# A nanobody against a Micromonosporaceae anti-sigma factor antagonist

A glutamate stands out on this anti-sigma factor antagonist from Micromonosporaceae: it is the only acidic residue in a mostly helical site rich in leucine and valine. All structures and shifts in binding described here come from a computational assessment of predicted interfaces, not from measurement.

Target sequence: MSADAIVTYRTSADGRTLHALLLAPELDVDVADELRDSLEKAVAGSPCRELALDLAEVTFIDSYALGALVGARNSAAAAGLTMVLTRPSPPVRQAIAVTGLAEVFGVEPV

Starting nanobody: QVQLVESGGALVQPGGSLRLSCAASGFLSNTGAMRWYRQAPGKEREWVATIVILWNINAYEDSVKGRFTISRDDARNTVYLQMNSLKPEDTAVYYCAKQPMVVSGHIVYESWGQGTQVTVSS

The predicted pose of the binder on its target:
């Protein structure tokens, strides 16, 4: 059902960035694989050079979901896109930092 | 807790190569990251490279991409920095660090070595 989409996409005006706004408030095992699959499909034909996953709506992320994002990052890189995470809330930023992923995703280490 | 000892720094000519080692004593946790930093005279310490332990993936500062490679040897509890195509601006004391440790909601570096000097000069 299209009303159940967990992420929406738009391309920046200059065509260089694929913006992905994540709509799920919690990223865990329940949504992580669907999110990874969606991101991988979105980058596979994309002429963009950057995938920006916007976390503004996200209040929680666990290590399983972070691993899925690492997988998506690897797929984006194979397709020629740099994957970054944008607008992480404080608890999400801390989760990214404690796993060592801050530099991998372009998030300022605390 | 872990103690880190860097080695491998030397004087090399431009275009040369070095491999730095960061040997860890004690148990090296399977989470977080090992990082290399460097500090040139009169400058602030800057991040160079990260290896994320759980997923074994790497990140590099832009000026070293394609020239430096971070890697690890779990059996020897050691992290390496292979530095190729060295330039005079790579001259610095290089430090490794285990990251992160969280104290009261803030990230705190757990330990630093004393550093190893790399000098790139004719």
């Amino acid at each position: 059902m299209s009303a159940d989409a967990i992420v929406t996409y738009r391309t920046s005006a200059d065509g260089r960035t694929l913006h992905a706004l994540l709509l799920a408030p919690e990223l865990d095992v329940d949504v992580a694989d669907e999110l990874r699959d969606s991101l991988e499909k979105a980058v596979a034909g994309s002429p963009c050079r950057e995938l920006a996953l916007d976390l503004a709506e996200v209040t929680f992320i666990d290590s399983y979901a972070l691993g899925a994002l690492v997988g998506a990052r690897n797929s984006a890189a194979a397709a020629g896109l740099t994957m970054v995470l944008t607008r992480p809330s404080p608890p999400v930023r801390q989760a990214i930092a404690v796993t060592g992923l801050a530099e991998v995703f372009g998030v300022e280490p605390v | 807790q872990v103690q880190l000892v860097e080695s491998g720094g030397a004087l090399v000519q431009p275009g040369g190569s070095l491999r730095l080692s960061c040997a860890a004593s004690g148990f090296l946790s399977n989470t977080g990251a090992m990082r290399w930093y460097r500090q040139a005279p009169g400058k602030e310490r800057e991040w160079v490279a990260t290896i994320v332990i759980l997923w074994n993936i790497n990140a590099y500062e832009d000026s070293v991409k394609g020239r430096f490679t971070i890697s690890r040897d779990d059996a020897r509890n050691t992290v390496y920095l292979q530095m190729n195509s060295l330039k005079p601006e790579d001259t610095a004391v290089y430090y490794c660090a285990k990251q992160p440790m969280v104290v009261s909601g803030h990230i705190v570096y757990e330990s630093w070595g004393q550093g190893t000097q790399v000098t790139v000069s004719s």

Numbering runs sequentially along each chain, without an antibody scheme. The target's glutamate, E103, forms a salt bridge with binder R35. The binder's CDR2 loop covers the target around V70 and L101, while CDR3 lies against target A97 and V98. Each candidate is compared with the parent sequence, the best design so far, and every change is in the binder.

## 1. A33V/N58F/G105M

Binder A33 grazes target G100, N58 makes a backbone hydrogen bond to target R73, and G105 has no steady partner. Predicted binding is reduced. No reliable pose emerges to show which change is responsible, and the starting sequence stays.

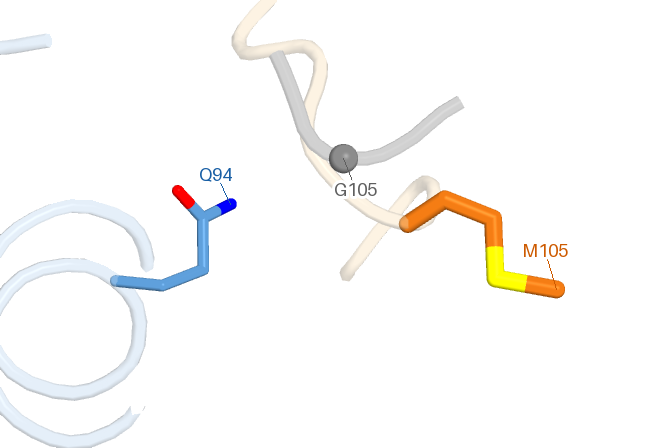
G105M near target Q94, with the old residue gray, the new one orange and the target blue. Throughout, dashed lines are the polar contacts of just the one model drawn; a bond that most other predictions lack is treated as absent in the text.

## 2. G32I/L54I/V102S

Binder G32 skims target V98, T99 and G100, L54 makes no lasting contact, and V102 rests on target V98. Predicted binding is improved, and this becomes the parent sequence.

I32 packs against target T99, I54 brushes it, and S102 lets go of the target. Binder Q99 gains a hydrogen bond to the target's V98 backbone, while I57 shifts from target V70 to R73. Filling the space beside T99 may help, though the changes are not separated here.

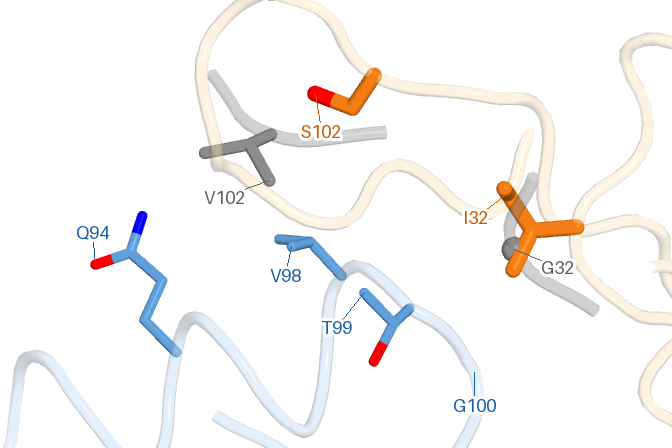
G32I and V102S with target Q94, V98, T99 and G100.

## 3. W55Y

In CDR2, W55 occupies a patch formed by target L66, G67, V70, T99 and L101. Tyrosine is predicted to be beneficial and is carried forward.

Its ring keeps that packing and adds a hydrogen bond to the backbone of target S63, a plausible source of the gain. Elsewhere, binder T50 bonds to target E103 and I57 regains target V70, while N58 loses its backbone bond.

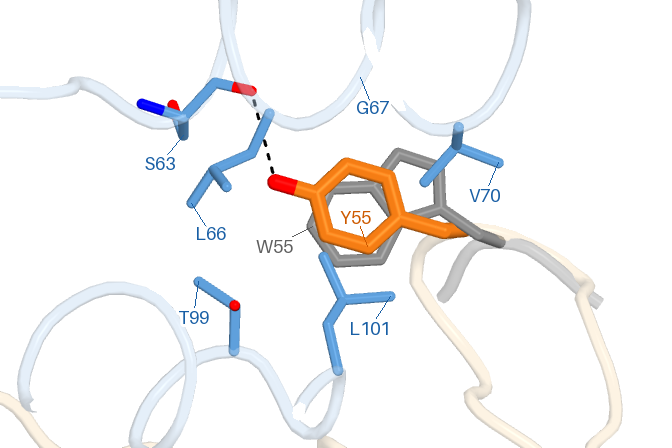
W55Y among target S63, L66, G67, V70, T99 and L101.

## 4. I32T/Y55M/A59N/Q99I

Binder I32 touches target T99, Y55 fills the patch, A59 meets target E103 and V104, and Q99 bonds to the target backbone at A97 and V98. Predicted binding is sharply reduced, with no dependable pose. Losing the ring and the glutamine's hydrogen bonds could both contribute.

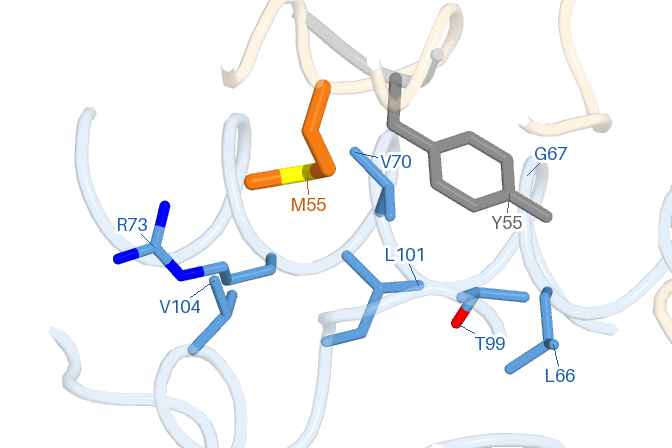
Y55M with target L66, V70, T99 and L101.

## 5. I32F/R35H/T50W

Binder I32 lies on target T99, while R35 and T50 hold target E103 by a salt bridge and a hydrogen bond. The combination is predicted to be very harmful, and its placement is uncertain. Histidine, short and mostly uncharged, probably replaces arginine poorly, and tryptophan may crowd the glutamate.

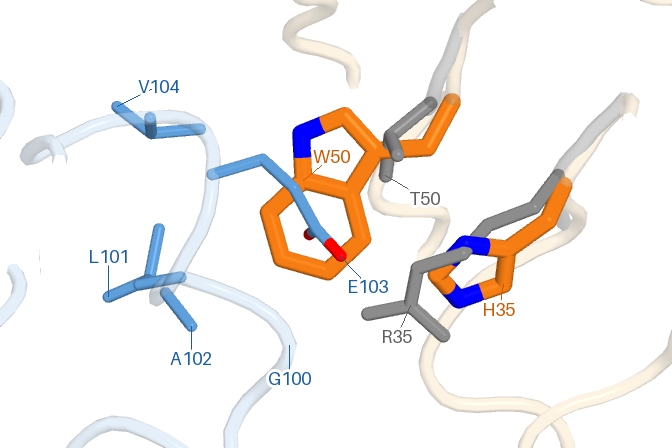
T50W and R35H overlaid on the parent pose near target E103.

## 6. T50M/Y55N/I57L

Within CDR2, T50 bonds to target E103, Y55 covers the patch, and I57 contacts target V70, R73 and V104. Predicted binding is greatly reduced, and no clear arrangement results. Removing the ring and threonine's hydroxyl may explain this; leucine cannot be judged separately.

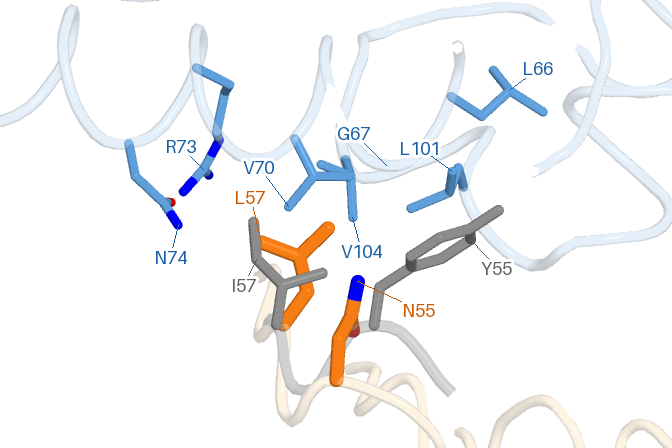
Y55N and I57L on the parent pose, beside target L66, V70 and V104.

## 7. Y55S/I57Q/N58Q

Binder Y55 and I57 both lean on target V70, and N58 only brushes target R73. These changes are predicted to be strongly deleterious. The model finds no convincing pose, perhaps because polar side chains make a poor cover for this largely nonpolar surface.

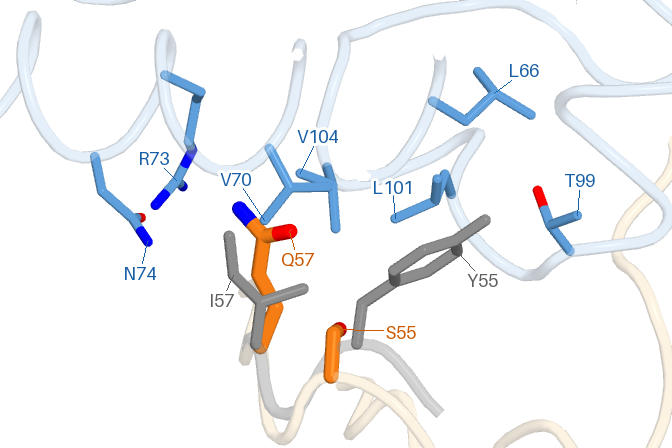
Y55S and I57Q on the parent pose, near target V70, R73 and L101.

## 8. S102V

In CDR3, S102 makes only glancing contact with target V98. Restoring the starting valine is predicted to be very harmful, so serine stays.

Valine does pack against V98, but the interface rearranges. Binder V52 loses target G100 and L101, binder Y37 replaces T50 in bonding to target E103, and binder W47 and T50 meet target V104. The branched side chain may gain its local contact at the expense of the overall fit.

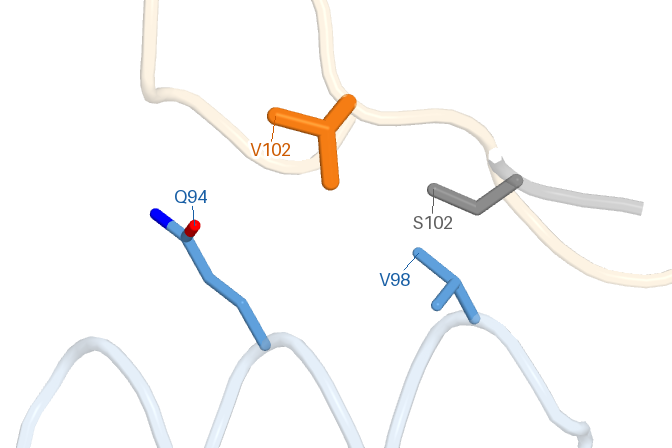
S102V near target Q94 and V98, with the parent laid onto the candidate's pose.

## 9. I57E

Binder I57 sits against target V70, R73 and V104. With glutamate there, predicted binding is greatly reduced and no trustworthy pose remains. Placing a charge between the valines probably costs more than pairing with the arginine could repay.

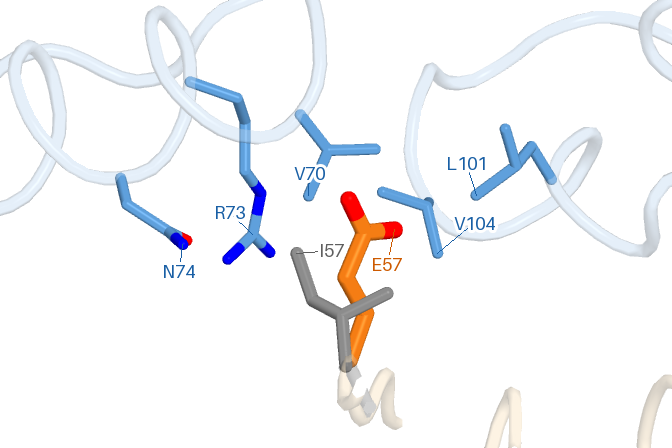
I57E overlaid on the parent pose among target V70, R73 and V104.

## 10. I107F

I107 in CDR3 packs against target A97. The change is predicted to be roughly neutral and is not kept. Phenylalanine leaves A97 and just reaches target Q94, suggesting that the original contact contributes little.

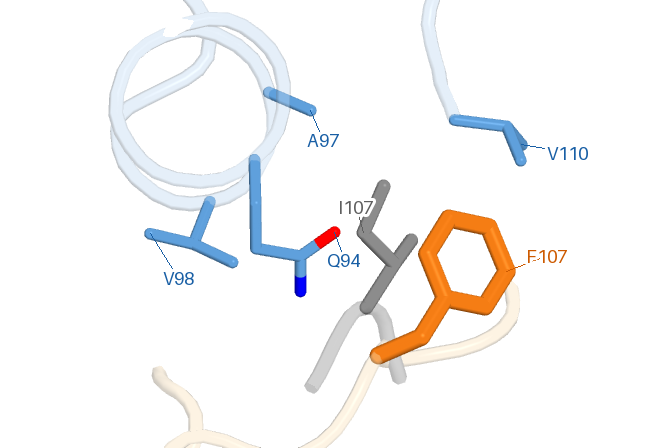
I107F with target Q94, A97, V98 and V110.

## 11. I32P/I57W/G105T

Binder I32 meets target T99, I57 meets target V70, R73 and V104, and G105 makes a backbone hydrogen bond to target Q94. Predicted binding is severely reduced, leaving the geometry unresolved. Tryptophan may be too large, and adding proline or removing glycine could distort the loops.

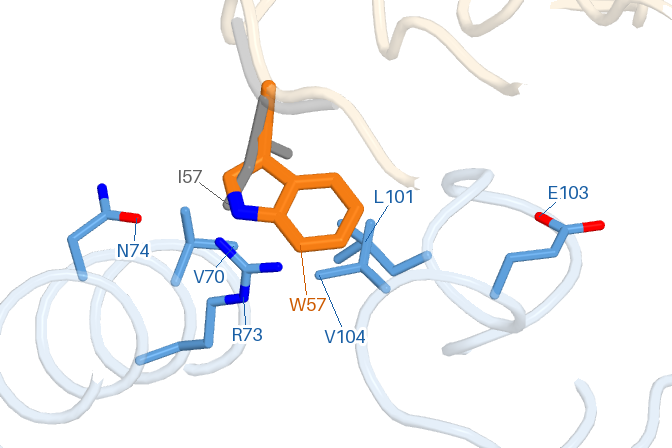
I57W on the parent pose, beside target V70, R73 and V104.

## 12. I32V/I54L/Y55W/I57V

Binder I32 and, faintly, I54 touch target T99. Y55 fills the patch and bonds to target S63, while I57 contacts target V70, R73 and V104. Together the changes are predicted to be helpful, giving a new parent sequence.

V32 keeps its partner, L54 has none, and W55 covers the patch without the S63 bond. V57 retains the target valines but releases R73, to which binder N58 again makes a backbone bond. The shorter valine may let CDR2 settle, offsetting the earlier preference for tyrosine, but no change is isolated.

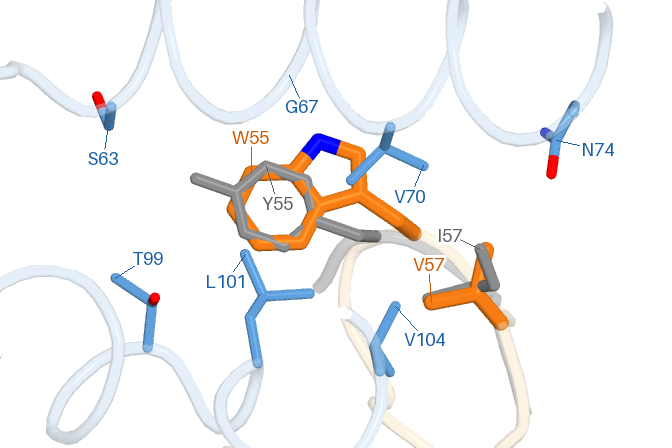
Y55W and I57V with target S63, V70, L101 and V104.

## 13. S102V

In the new parent sequence, S102 nestles against target V98. Valine is again predicted to be strongly deleterious, this time without a reliable pose. The same result in two backgrounds suggests that this position needs serine's small size or its polarity.

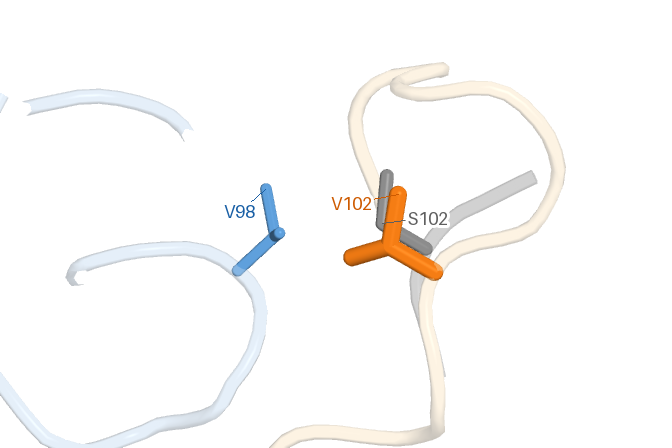
S102V overlaid on the parent pose beside target V98.

## 14. V32I/T50S/W55Y/V57N

Binder V32 touches target T99, T50 grazes target G100 and E103, W55 occupies the patch, and V57 meets target V70 and V104. Predicted binding is steeply reduced, and the pose is uncertain. Since I32 and Y55 are accommodated in an earlier parent, suspicion falls on polar N57, although T50S may contribute.

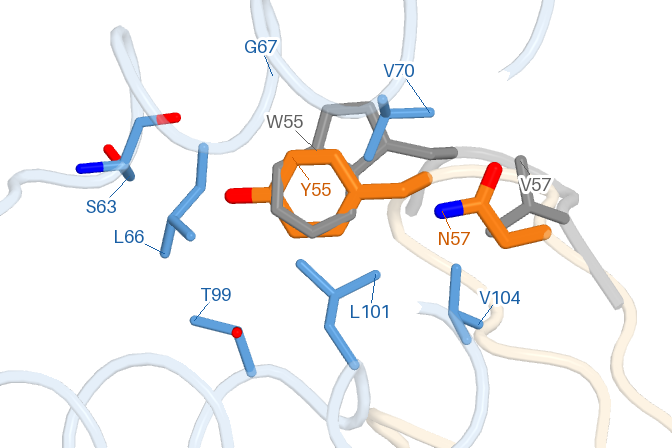
W55Y and V57N on the parent pose, near target S63, V70 and V104.

## 15. N30S/W55F/H106G/I107Q

Binder N30 has no steady partner, W55 fills the patch, H106 skims target Q94, and I107 rests on target A97. Predicted binding is essentially unchanged, and the parent sequence stands.

S30 stays free, F55 covers the same patch, and Q107 brushes target Q94. G106 takes over the backbone bond to Q94 from binder G105, binder V108 reaches target A97 and V98, and N58 loses its bond. Gains and losses apparently balance.

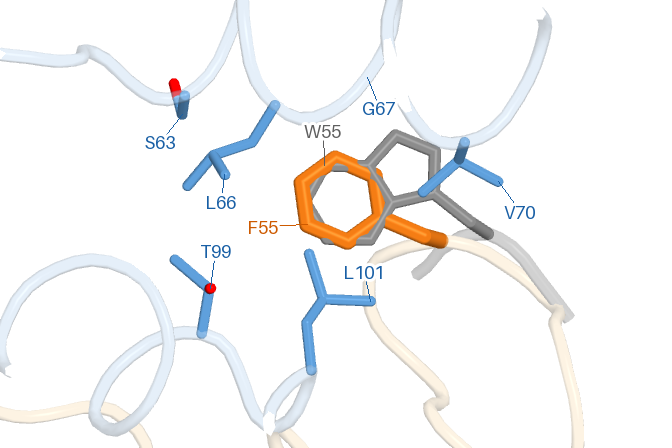
W55F among target L66, G67, V70, T99 and L101.

## 16. R35D/V52I/H106S

Binder R35 pairs with target E103, V52 lies on target L101, and H106 lightly touches target Q94. The set is predicted to be highly harmful and yields no credible pose. Repulsion between aspartate and E103 is the likeliest cause, though the other changes are not tested alone.

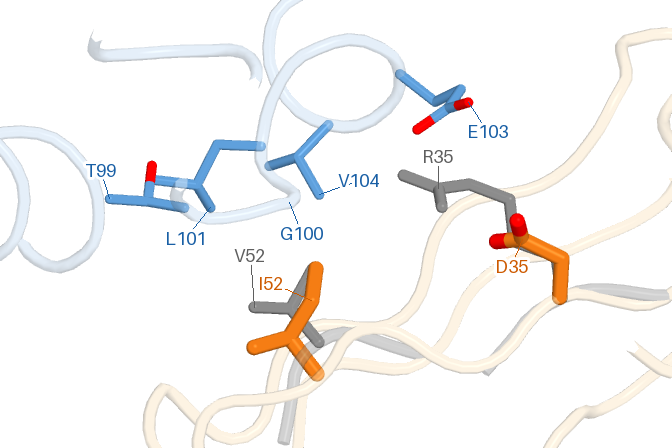
V52I and R35D on the parent pose, facing target L101 and E103.

## 17. V32I/N58T/H106G/I107V

Binder V32 contacts target T99, N58 bonds to target R73, H106 grazes target Q94, and I107 meets target A97. The candidate is predicted to be about neutral and is not adopted.

I32 keeps the packing and T58 the bond, which presumably needs no particular side chain because it uses the backbone. V107 disengages, but binder V108 covers target A97 and V98, and G106 replaces G105 at target Q94. CDR3 seems to have comparable alternative arrangements.

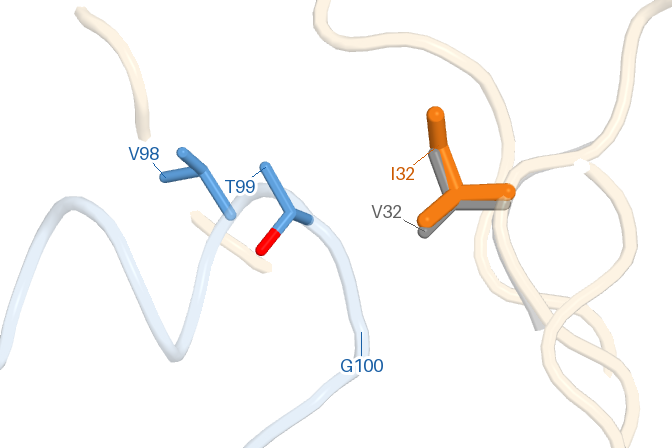
V32I beside target V98, T99 and G100.

## What the target asks of a binder

Candidate 12 is the best design overall: QVQLVESGGALVQPGGSLRLSCAASGFLSNTVAMRWYRQAPGKEREWVATIVILWNVNAYEDSVKGRFTISRDDARNTVYLQMNSLKPEDTAVYYCAKQPMSVSGHIVYESWGQGTQVTVSS

It differs from the start by G32V/I57V/V102S. Its predicted binding is greatly improved, and its interface is modelled with moderate confidence.

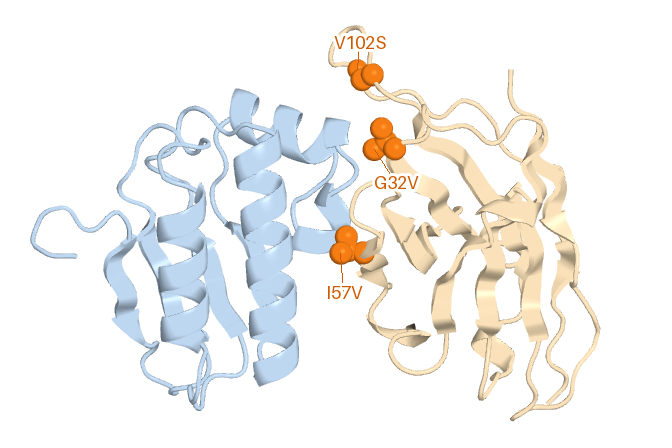
The final complex, target pale blue and binder pale orange, with side chains that differ from the start as orange spheres.

The predictions favor an aromatic ring at binder position 55, over the patch around target L66, V70 and L101. Tryptophan, tyrosine and phenylalanine all fit, and tyrosine beats tryptophan in the only isolated comparison. Beside it, they favor valine or isoleucine at 57, against target V70 and V104.

Around this core, the favored designs keep binder R35 paired with target E103, valine or isoleucine at 32 against target T99, and serine at 102 beside target V98. They also retain binder V52, A59 and Q99, whose individual contributions are untested. Binder positions 106 and 107 tolerate variation.

The clearest things to avoid are glutamate at 57 and valine at 102, each predicted to be very harmful alone. Removing the ring at 55, replacing R35, or putting a polar or bulky residue at 57 also looks unfavorable, although that evidence comes from combined changes.